Interviewer: The target is an AMP-binding enzyme C-terminal domain-containing protein from Actinomycetes bacterium.

Its sequence is: MDRESDMILSGGVNIYPREIEDALLLHPEIVEVAVVGRPSREWGEEVVAYVVTNSSRPVEQLVAEAIGDVAPYKRPRQTFLVESLPRNSTGKLLKRELRDQAAATGTTPEVSA

The starting minibinder is: GGIDFREFVRRNAAFNNREVAAGRADDADLQFAHEIGPVVRRAQDMPPGERRRLLDALLAEVRRKNGALYRFLREFLEEQ

The predicted pose of the binder on its target:
Amino acid sequence: MDRESDMILSGGVNIYPREIEDALLLHPEIVEVAVVGRPSREWGEEVVAYVVTNSSRPVEQLVAEAIGDVAPYKRPRQTFLVESLPRNSTGKLLKRELRDQAAATGTTPEVSA
Amino acid sequence: GGIDFREFVRRNAAFNNREVAAGRADDADLQFAHEIGPVVRRAQDMPPGERRRLLDALLAEVRRKNGALYRFLREFLEEQ
């Protein structure tokens, strides 16, 4: 399911989280994934992933194994291993909460003083 | 005076979306379009002389690789 409001605008290129999420979910050790944008000094936004796994292996290694067919500009700049993704009482993924969390980890473009 | 990187990001996206919709751009084209972003962002922070040299070099490289992107970038920069 492709959602325009979920789109990440990185360096003047639109990136659609669903494409990345679908690729990662093909990996048998990746249980859930949510892809969001976060502020980036170099691109305005950059791609990050929140991943739930059933593995003790490093999450970055699992992502690297799954992401090979995705063009490099679309790939997560950072992957966060989490125990669960935030959902409301009906099970709907709360991507706004993840975007807020990701924003706290990113850097924003700054104007020189 | 200077470069508005946020405006560049929006306009570069609109350009790239049109190229994709018309069947003129693939992932390799979009990868390259993405890679010019950091250069434009860096130019925003530079003194005018260094900025001009960096952007002239960027325009030359873009012209060799993607004529449509070159025309977009040239127009954007002329408006700054």

Designer: All the structures and binding outcomes here are computed predictions, not measurements.

Interviewer: The first trial changes binder Leu30 to Gly. The leucine rests against target Val13 and Tyr73. What happens without it?

Designer: Predicted affinity falls sharply, and the model finds no reliable placement for the binder. Glycine removes the hydrophobic side chain and may also loosen the binder's second helix. The starting design remains the running best.

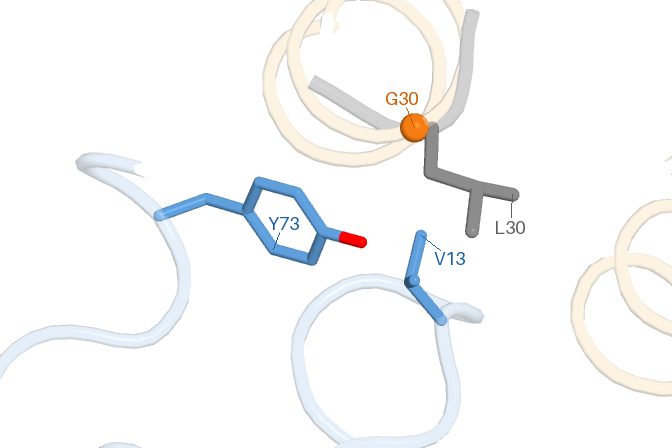
Binder Leu30 to Gly beside target Val13 and Tyr73, with the old side chain gray, the new one orange and target residues blue. These views use one predicted model apiece and draw its polar contacts as dashes; some don't hold up in repeat predictions, and the text doesn't count them.

Interviewer: Further along that helix, binder Pro38 lies against target Glu42 and Trp43. What about Pro38 to Phe?

Designer: That is predicted to diminish binding. Phenylalanine touches Trp43 but not Glu42, and binder His34 loses a hydrogen bond to Trp43. The larger ring probably disturbs the fit around the tryptophan.

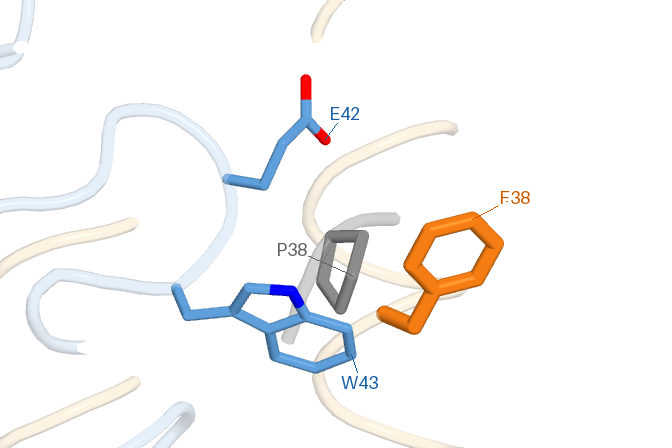
Binder Pro38 to Phe, with target Glu42 and Trp43.

Interviewer: Next come binder Phe5 to Tyr and Asp27 to Glu. Phe5, in the first helix, contacts target Trp43. Asp27, in the second, touches target Ala71, hydrogen-bonds to Tyr73 and forms a salt bridge with Lys74, though it sits near the like-charged Glu19.

Designer: Predicted affinity decreases. Tyr5 only grazes the target, while Glu27 keeps both polar links but leaves Ala71. Binder His34 trades a hydrogen bond to target Trp43 for one to the backbone of Ser10. Looser packing may be responsible, through either mutation or both.

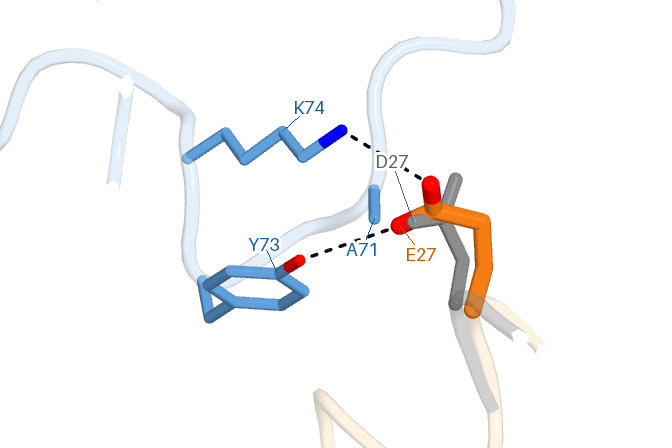
Binder Asp27 to Glu, with target Ala71, Tyr73 and Lys74.

Interviewer: Binder Asn17, in the first helix, hydrogen-bonds to target Asn14. How does Asn17 to Asp fare?

Designer: Predicted affinity rises, and this becomes the running best. Aspartate keeps the bond, and elsewhere binder Asp45 gains a salt bridge with target Arg41. A charged acceptor of the same size may suit the Asn14 amide better, though the distant bridge could also contribute.

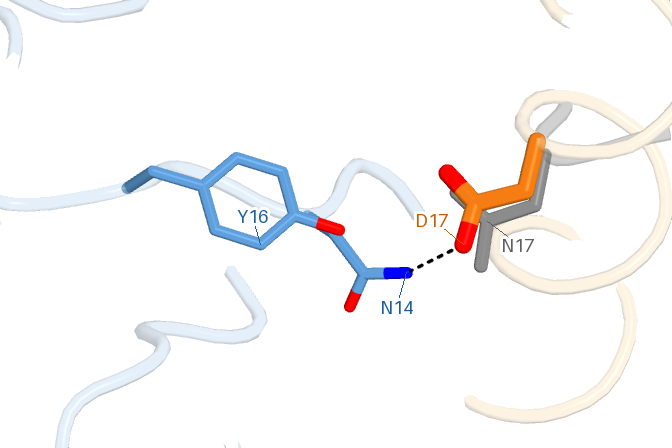
Binder Asn17 to Asp, with target Asn14 and Tyr16.

Interviewer: On that design, what does binder Leu30 to Arg do at the contact with target Val13 and Tyr73?

Designer: It is predicted to diminish binding greatly. Arginine reaches both residues and even hydrogen-bonds to Tyr73, but its positive charge lands near target Lys74. Repulsion and the cost of putting a charge on a hydrophobic patch likely outweigh the new bond.

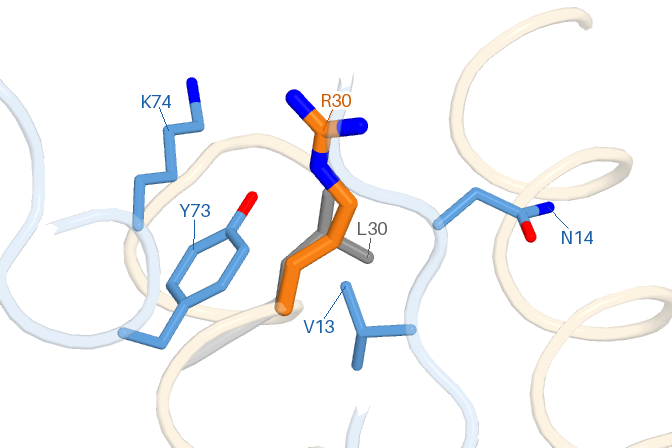
Binder Leu30 to Arg among target Val13, Asn14, Tyr73 and Lys74.

Interviewer: Now binder Glu35 to Asp comes with Gly37 to Ala, both in the second helix. Glu35 only brushes target Trp43, and Gly37 skims target Gly11 and Glu42.

Designer: Together they are predicted to boost binding, and both join the running best. Asp35 has no persistent target contact, while Ala37 settles against Gly11. The added methyl group plausibly fills a small gap and steadies the helix, but this trial cannot divide the credit.

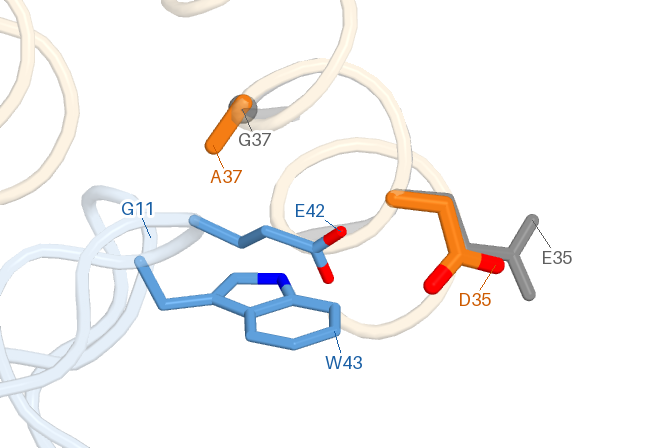
Binder Gly37 to Ala and Glu35 to Asp, with target Gly11, Glu42 and Trp43.

Interviewer: Binder Asp17 touches target Asn14 and hydrogen-bonds to it. What follows from Asp17 to Trp?

Designer: Predicted affinity is essentially unchanged, so Asp17 stays. Tryptophan loses the bond and makes only glancing contact with Asn14. The contacts don't explain why that is tolerated.

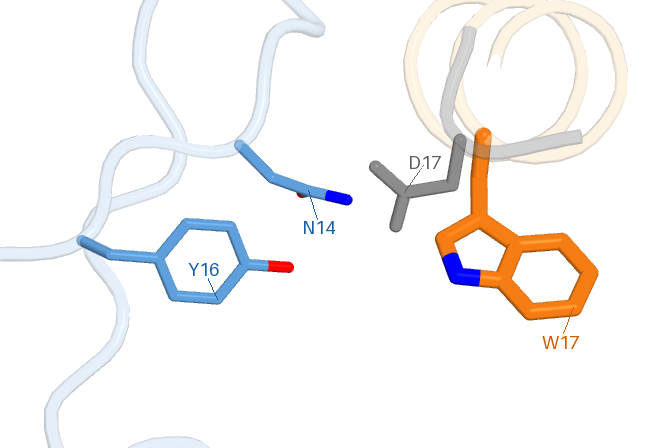
Binder Asp17 to Trp beside target Asn14 and Tyr16.

Interviewer: And binder Asp17 to Gln with Pro38 to Gln? That changes both the partner of target Asn14 and the proline against target Glu42 and Trp43.

Designer: Predicted affinity falls. Gln17 touches Asn14 without a hydrogen bond, while Gln38 bonds to Glu42 and still meets Trp43. Since position 17 tolerates tryptophan, losing the compact proline is the likelier cause, although it isn't isolated here.

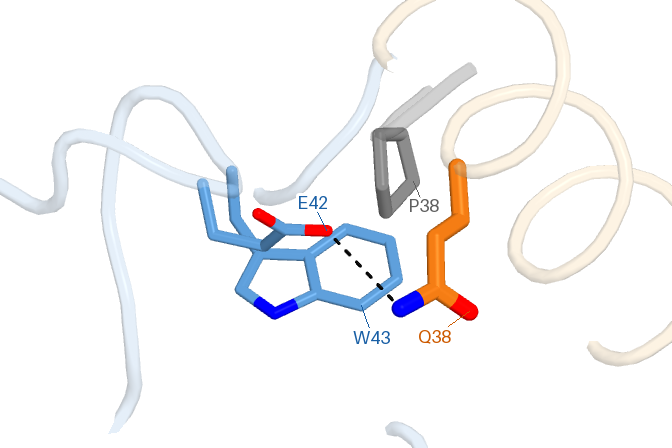
Binder Pro38 to Gln, with target Glu42 and Trp43.

Interviewer: What about binder Leu30 to Pro, again facing target Val13 and Tyr73?

Designer: There is a large decrease in predicted affinity. Proline retains only Tyr73, and binder Asp27 loses its links to target Tyr73 and Lys74. Proline lacks the backbone hydrogen that helices use for bonding, so it may distort this stretch.

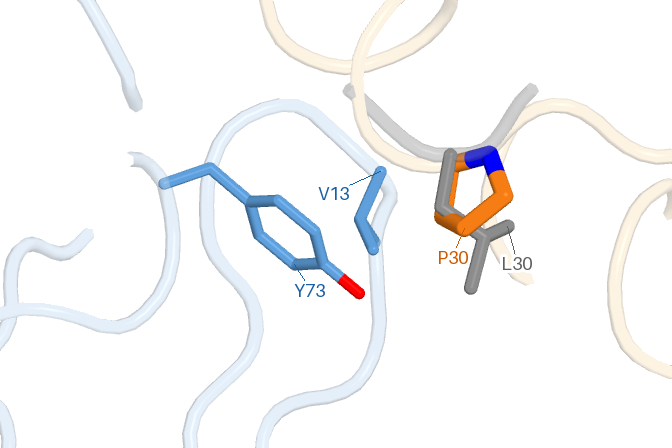
Binder Pro30 in place of Leu30, with target Val13 and Tyr73.

Interviewer: Binder Arg41, in the second helix, lies against the target's own Arg41 and hydrogen-bonds to its backbone, bringing like charges together. What does binder Arg41 to Ala do?

Designer: Predicted affinity holds about level, and the running best keeps arginine. Alanine touches target Glu42 instead. Relief from repulsion may offset the lost bond.

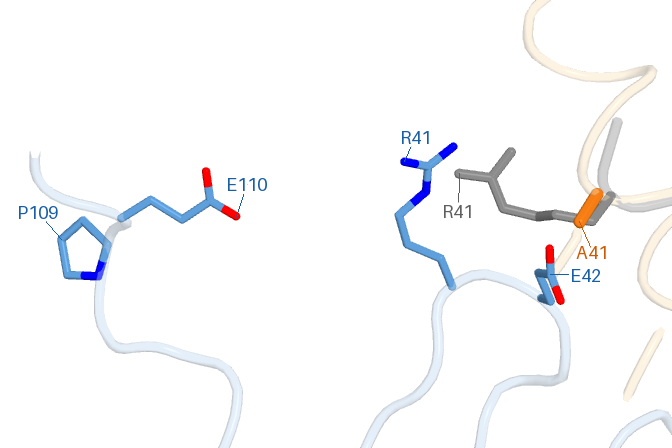
Binder Arg41 to Ala, with target Arg41, Glu42, Pro109 and Glu110.

Interviewer: In the first helix, binder Ala13 sits against target Gly12, and their backbones share a hydrogen bond. How does Ala13 to Ile turn out?

Designer: Predicted affinity falls steeply. Isoleucine preserves those interactions and reaches target Leu9, but binder Val9 loses its own contact with Leu9. The branched side chain probably crowds a spot where the backbones approach closely.

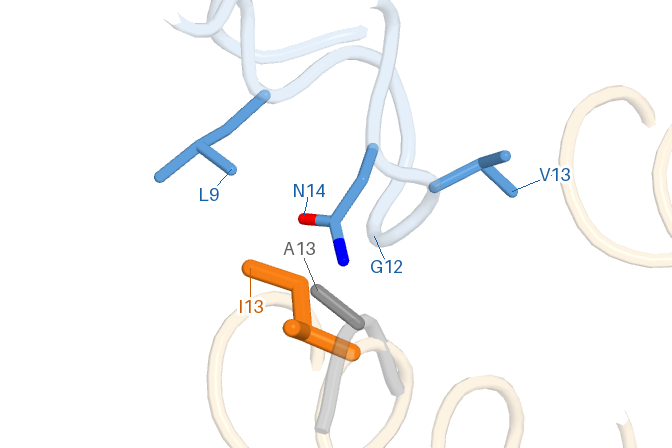
Binder Ala13 to Ile among target Leu9, Gly12, Val13 and Asn14.

Interviewer: Take binder Ala37 to Gly with Arg41 to Asn. The alanine contacts target Gly11, and the arginine touches and bonds to target Arg41.

Designer: The pair is predicted to diminish binding. Gly37 scarcely reaches Gly11, and Asn41 keeps the hydrogen bond without the packing. Given that binder position 41 tolerates alanine, this suggests the Ala37 methyl matters, without proving it.

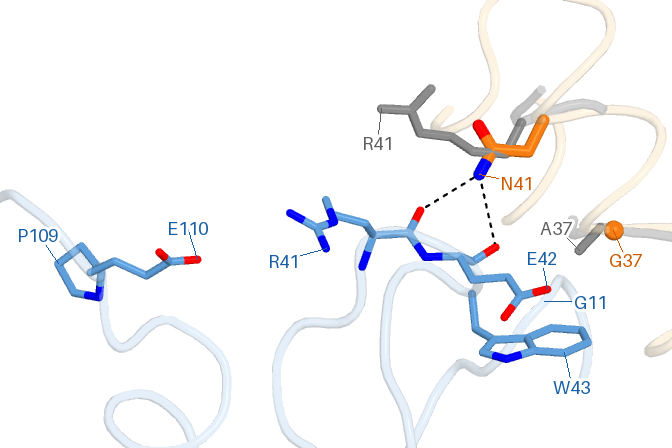
Binder Arg41 to Asn and Ala37 to Gly, with target Gly11, Arg41, Glu42 and Trp43.

Interviewer: In the running best, binder Phe5 leans on target Glu42 and Trp43. What happens with Phe5 to Asp?

Designer: Predicted affinity decreases. Aspartate makes no lasting contact, and binder Asn12 loses its hydrogen bond to the backbone of target Gly11. A short acid is probably a poor substitute for a ring beside a tryptophan and a glutamate.

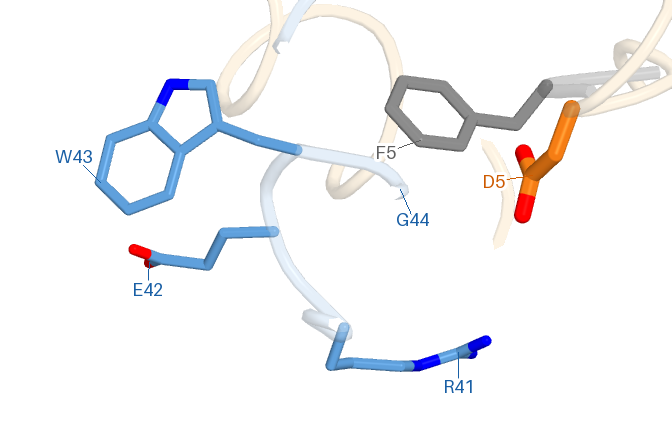
Binder Phe5 to Asp, with target Arg41, Glu42, Trp43 and Gly44.

Interviewer: Another trial pairs binder Ala13 to Pro with Gln31 to Met. Ala13 bonds to target Gly12. Gln31, in the second helix, touches target Pro72 and Tyr73 and bonds to the Tyr73 backbone.

Designer: Predicted affinity falls a long way, and no trustworthy bound arrangement emerges. Proline could disrupt the first helix at its close approach to Gly12, and methionine cannot reproduce glutamine's hydrogen bonding. Either might be responsible.

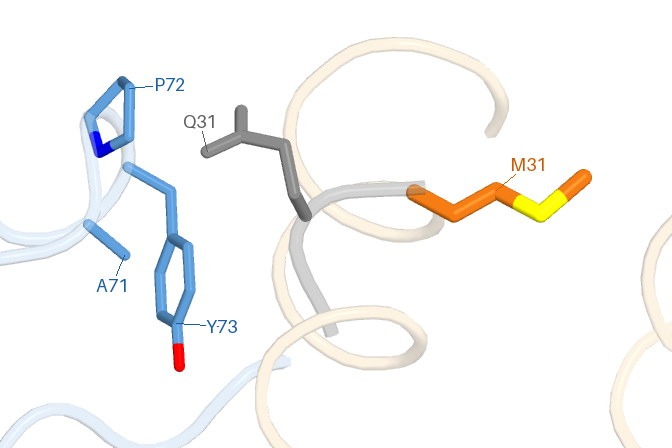
Binder Gln31 to Met, laid onto the earlier design's pose, with target Ala71, Pro72 and Tyr73.

Interviewer: What of binder Asn12 to Leu with Ala33 to Trp? Asn12, in the first helix, bonds to the backbone of target Gly11 and touches Gly12. Ala33, in the second, just brushes target Gly11 and Val13.

Designer: These mutations are predicted to diminish binding. Leucine stays against Gly12, but its side chain cannot hydrogen-bond, and tryptophan only grazes Gly11. The cost could come from the missing bond, the added bulk or both.

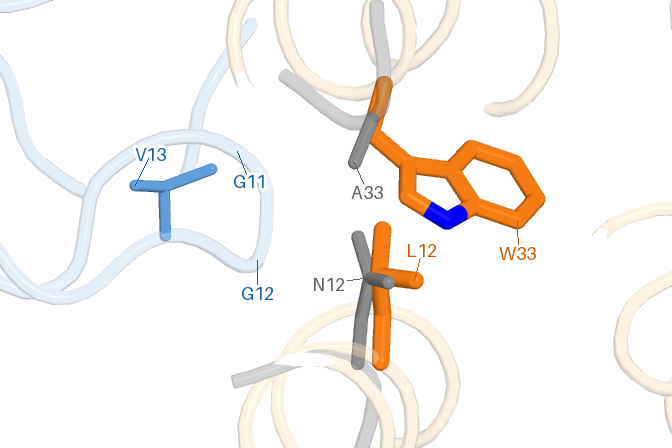
Binder Asn12 to Leu and Ala33 to Trp, with target Gly11, Gly12 and Val13.

Interviewer: And binder Ala33 to Lys alone, at that light contact with target Gly11 and Val13?

Designer: Predicted affinity falls. Lysine touches the same residues just as faintly, so the contacts offer no clear explanation.

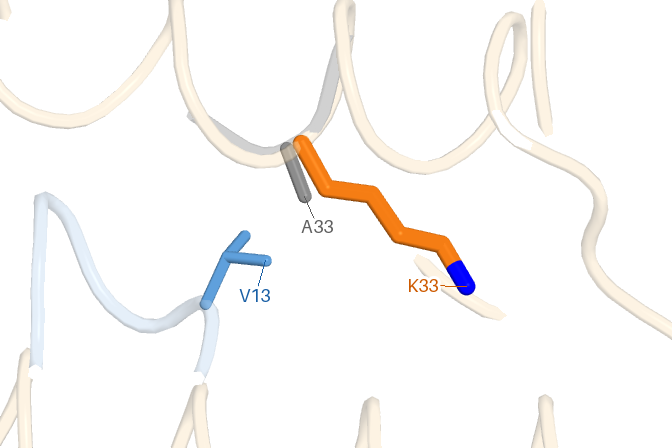
Binder Ala33 to Lys beside target Val13.

Interviewer: Next are binder Leu30 to Met and His34 to Thr. Leu30 meets target Val13 and Tyr73. His34, a helical turn away, nestles among target Ser10, Trp43 and Tyr73, hydrogen-bonding to Ser10 and Trp43.

Designer: Predicted affinity decreases sharply. Methionine keeps leucine's partners, but threonine loses the hydrogen bonds and touches only Trp43. That points toward the loss of histidine, though methionine may share the blame.

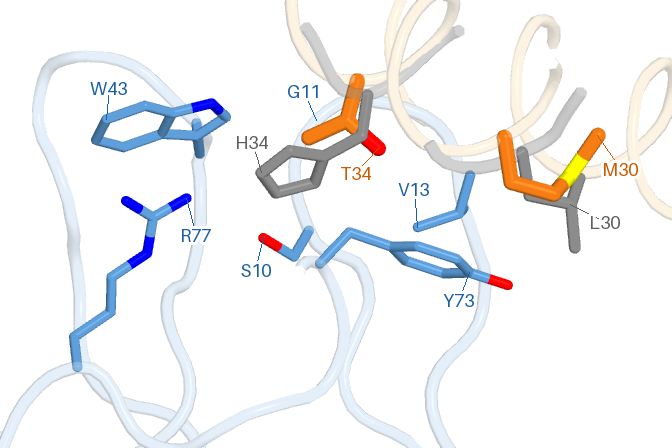
Binder His34 to Thr and Leu30 to Met, with target Ser10, Val13, Trp43 and Tyr73.

Interviewer: Suppose binder His34 to Phe, at that same site, comes with binder Arg41 to Lys, which replaces the side chain bonded to the backbone of target Arg41?

Designer: That is predicted to diminish binding severely. Phenylalanine contacts target Ser10, Gly11, Trp43 and Tyr73 without hydrogen bonds, and lysine hardly reaches target Arg41. A ring alone seems insufficient at position 34, although the lysine's effect isn't separated out.

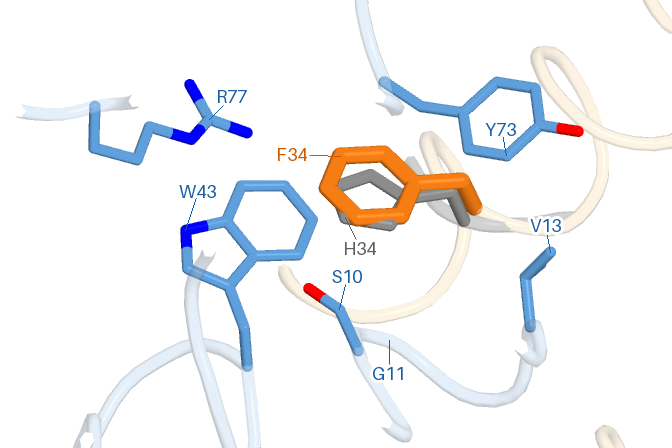
Binder His34 to Phe among target Ser10, Gly11, Trp43 and Tyr73.

Interviewer: Binder Asn12 bonds to the backbone of target Gly11 and rests against Gly12. What does Asn12 to Gln do?

Designer: Predicted affinity increases, making this the running best. Glutamine has the same contacts, so they don't explain the gain. Its extra length may let the amide reach the backbone with less strain.

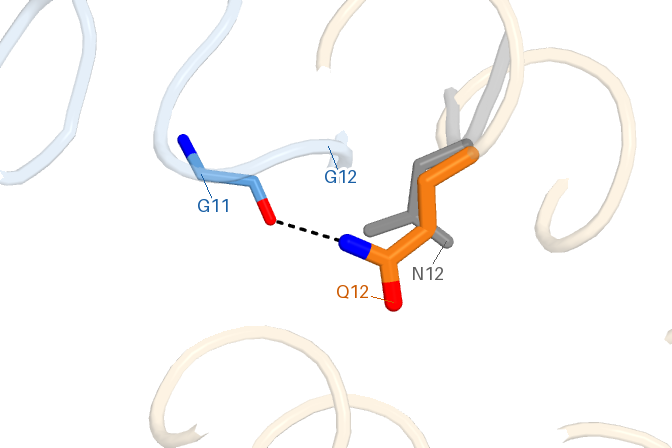
Binder Asn12 to Gln, with target Gly11 and Gly12.

Interviewer: Which design comes out best overall?

Designer: The one carrying Asn12 to Gln, Asn17 to Asp, Glu35 to Asp and Gly37 to Ala. Its predicted affinity is far above that of the start, and its interface is modelled with confidence.

Its sequence is: GGIDFREFVRRQAAFNDREVAAGRADDADLQFAHDIAPVVRRAQDMPPGERRRLLDALLAEVRRKNGALYRFLREFLEEQ

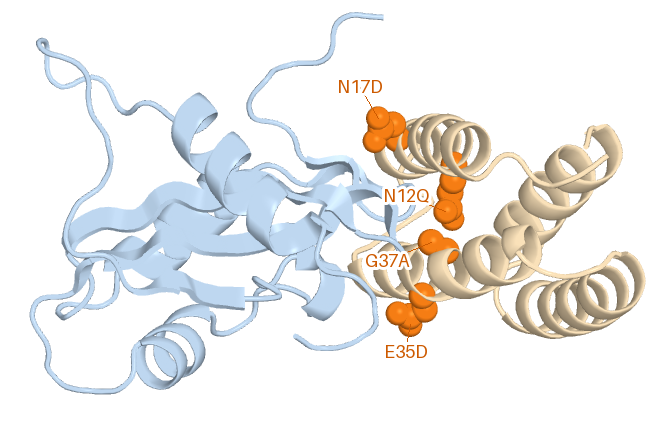
The whole final complex, with the target pale blue, the binder pale orange and side chains that differ from the start as orange spheres.

Interviewer: So what does this target want from a binder?

Designer: The predictions favor two helices fitted closely around the target's loop at Gly11 and Gly12. On the binder, that means small alanines at 13 and probably 37, with amides at 12 and 16 bonding to the loop's backbone. Glutamine is preferred to asparagine at 12. At 17, aspartate is preferred to asparagine opposite target Asn14, though tryptophan does about as well.

They also favor hydrophobic binder Leu30 against target Val13 and Tyr73, and binder His34, whose ring offers both packing and hydrogen bonds at target Ser10 and Trp43. Binder Phe5 and Pro38 cover target Glu42 and Trp43. Binder Asp27 and Gln31 bond to target Tyr73, with Asp27 also pairing with Lys74, though neither is varied alone. The binder's Arg41 appears dispensable.

The predictions disfavor glycine, proline or arginine at binder position 30, bulk at 13, an acid at 5, lysine at 33 and a large ring at 38. Both variants that replace His34 also fare poorly. Above all, they favor preserving the close fit, since a new contact can come with crowding or repulsion that costs more than it gains.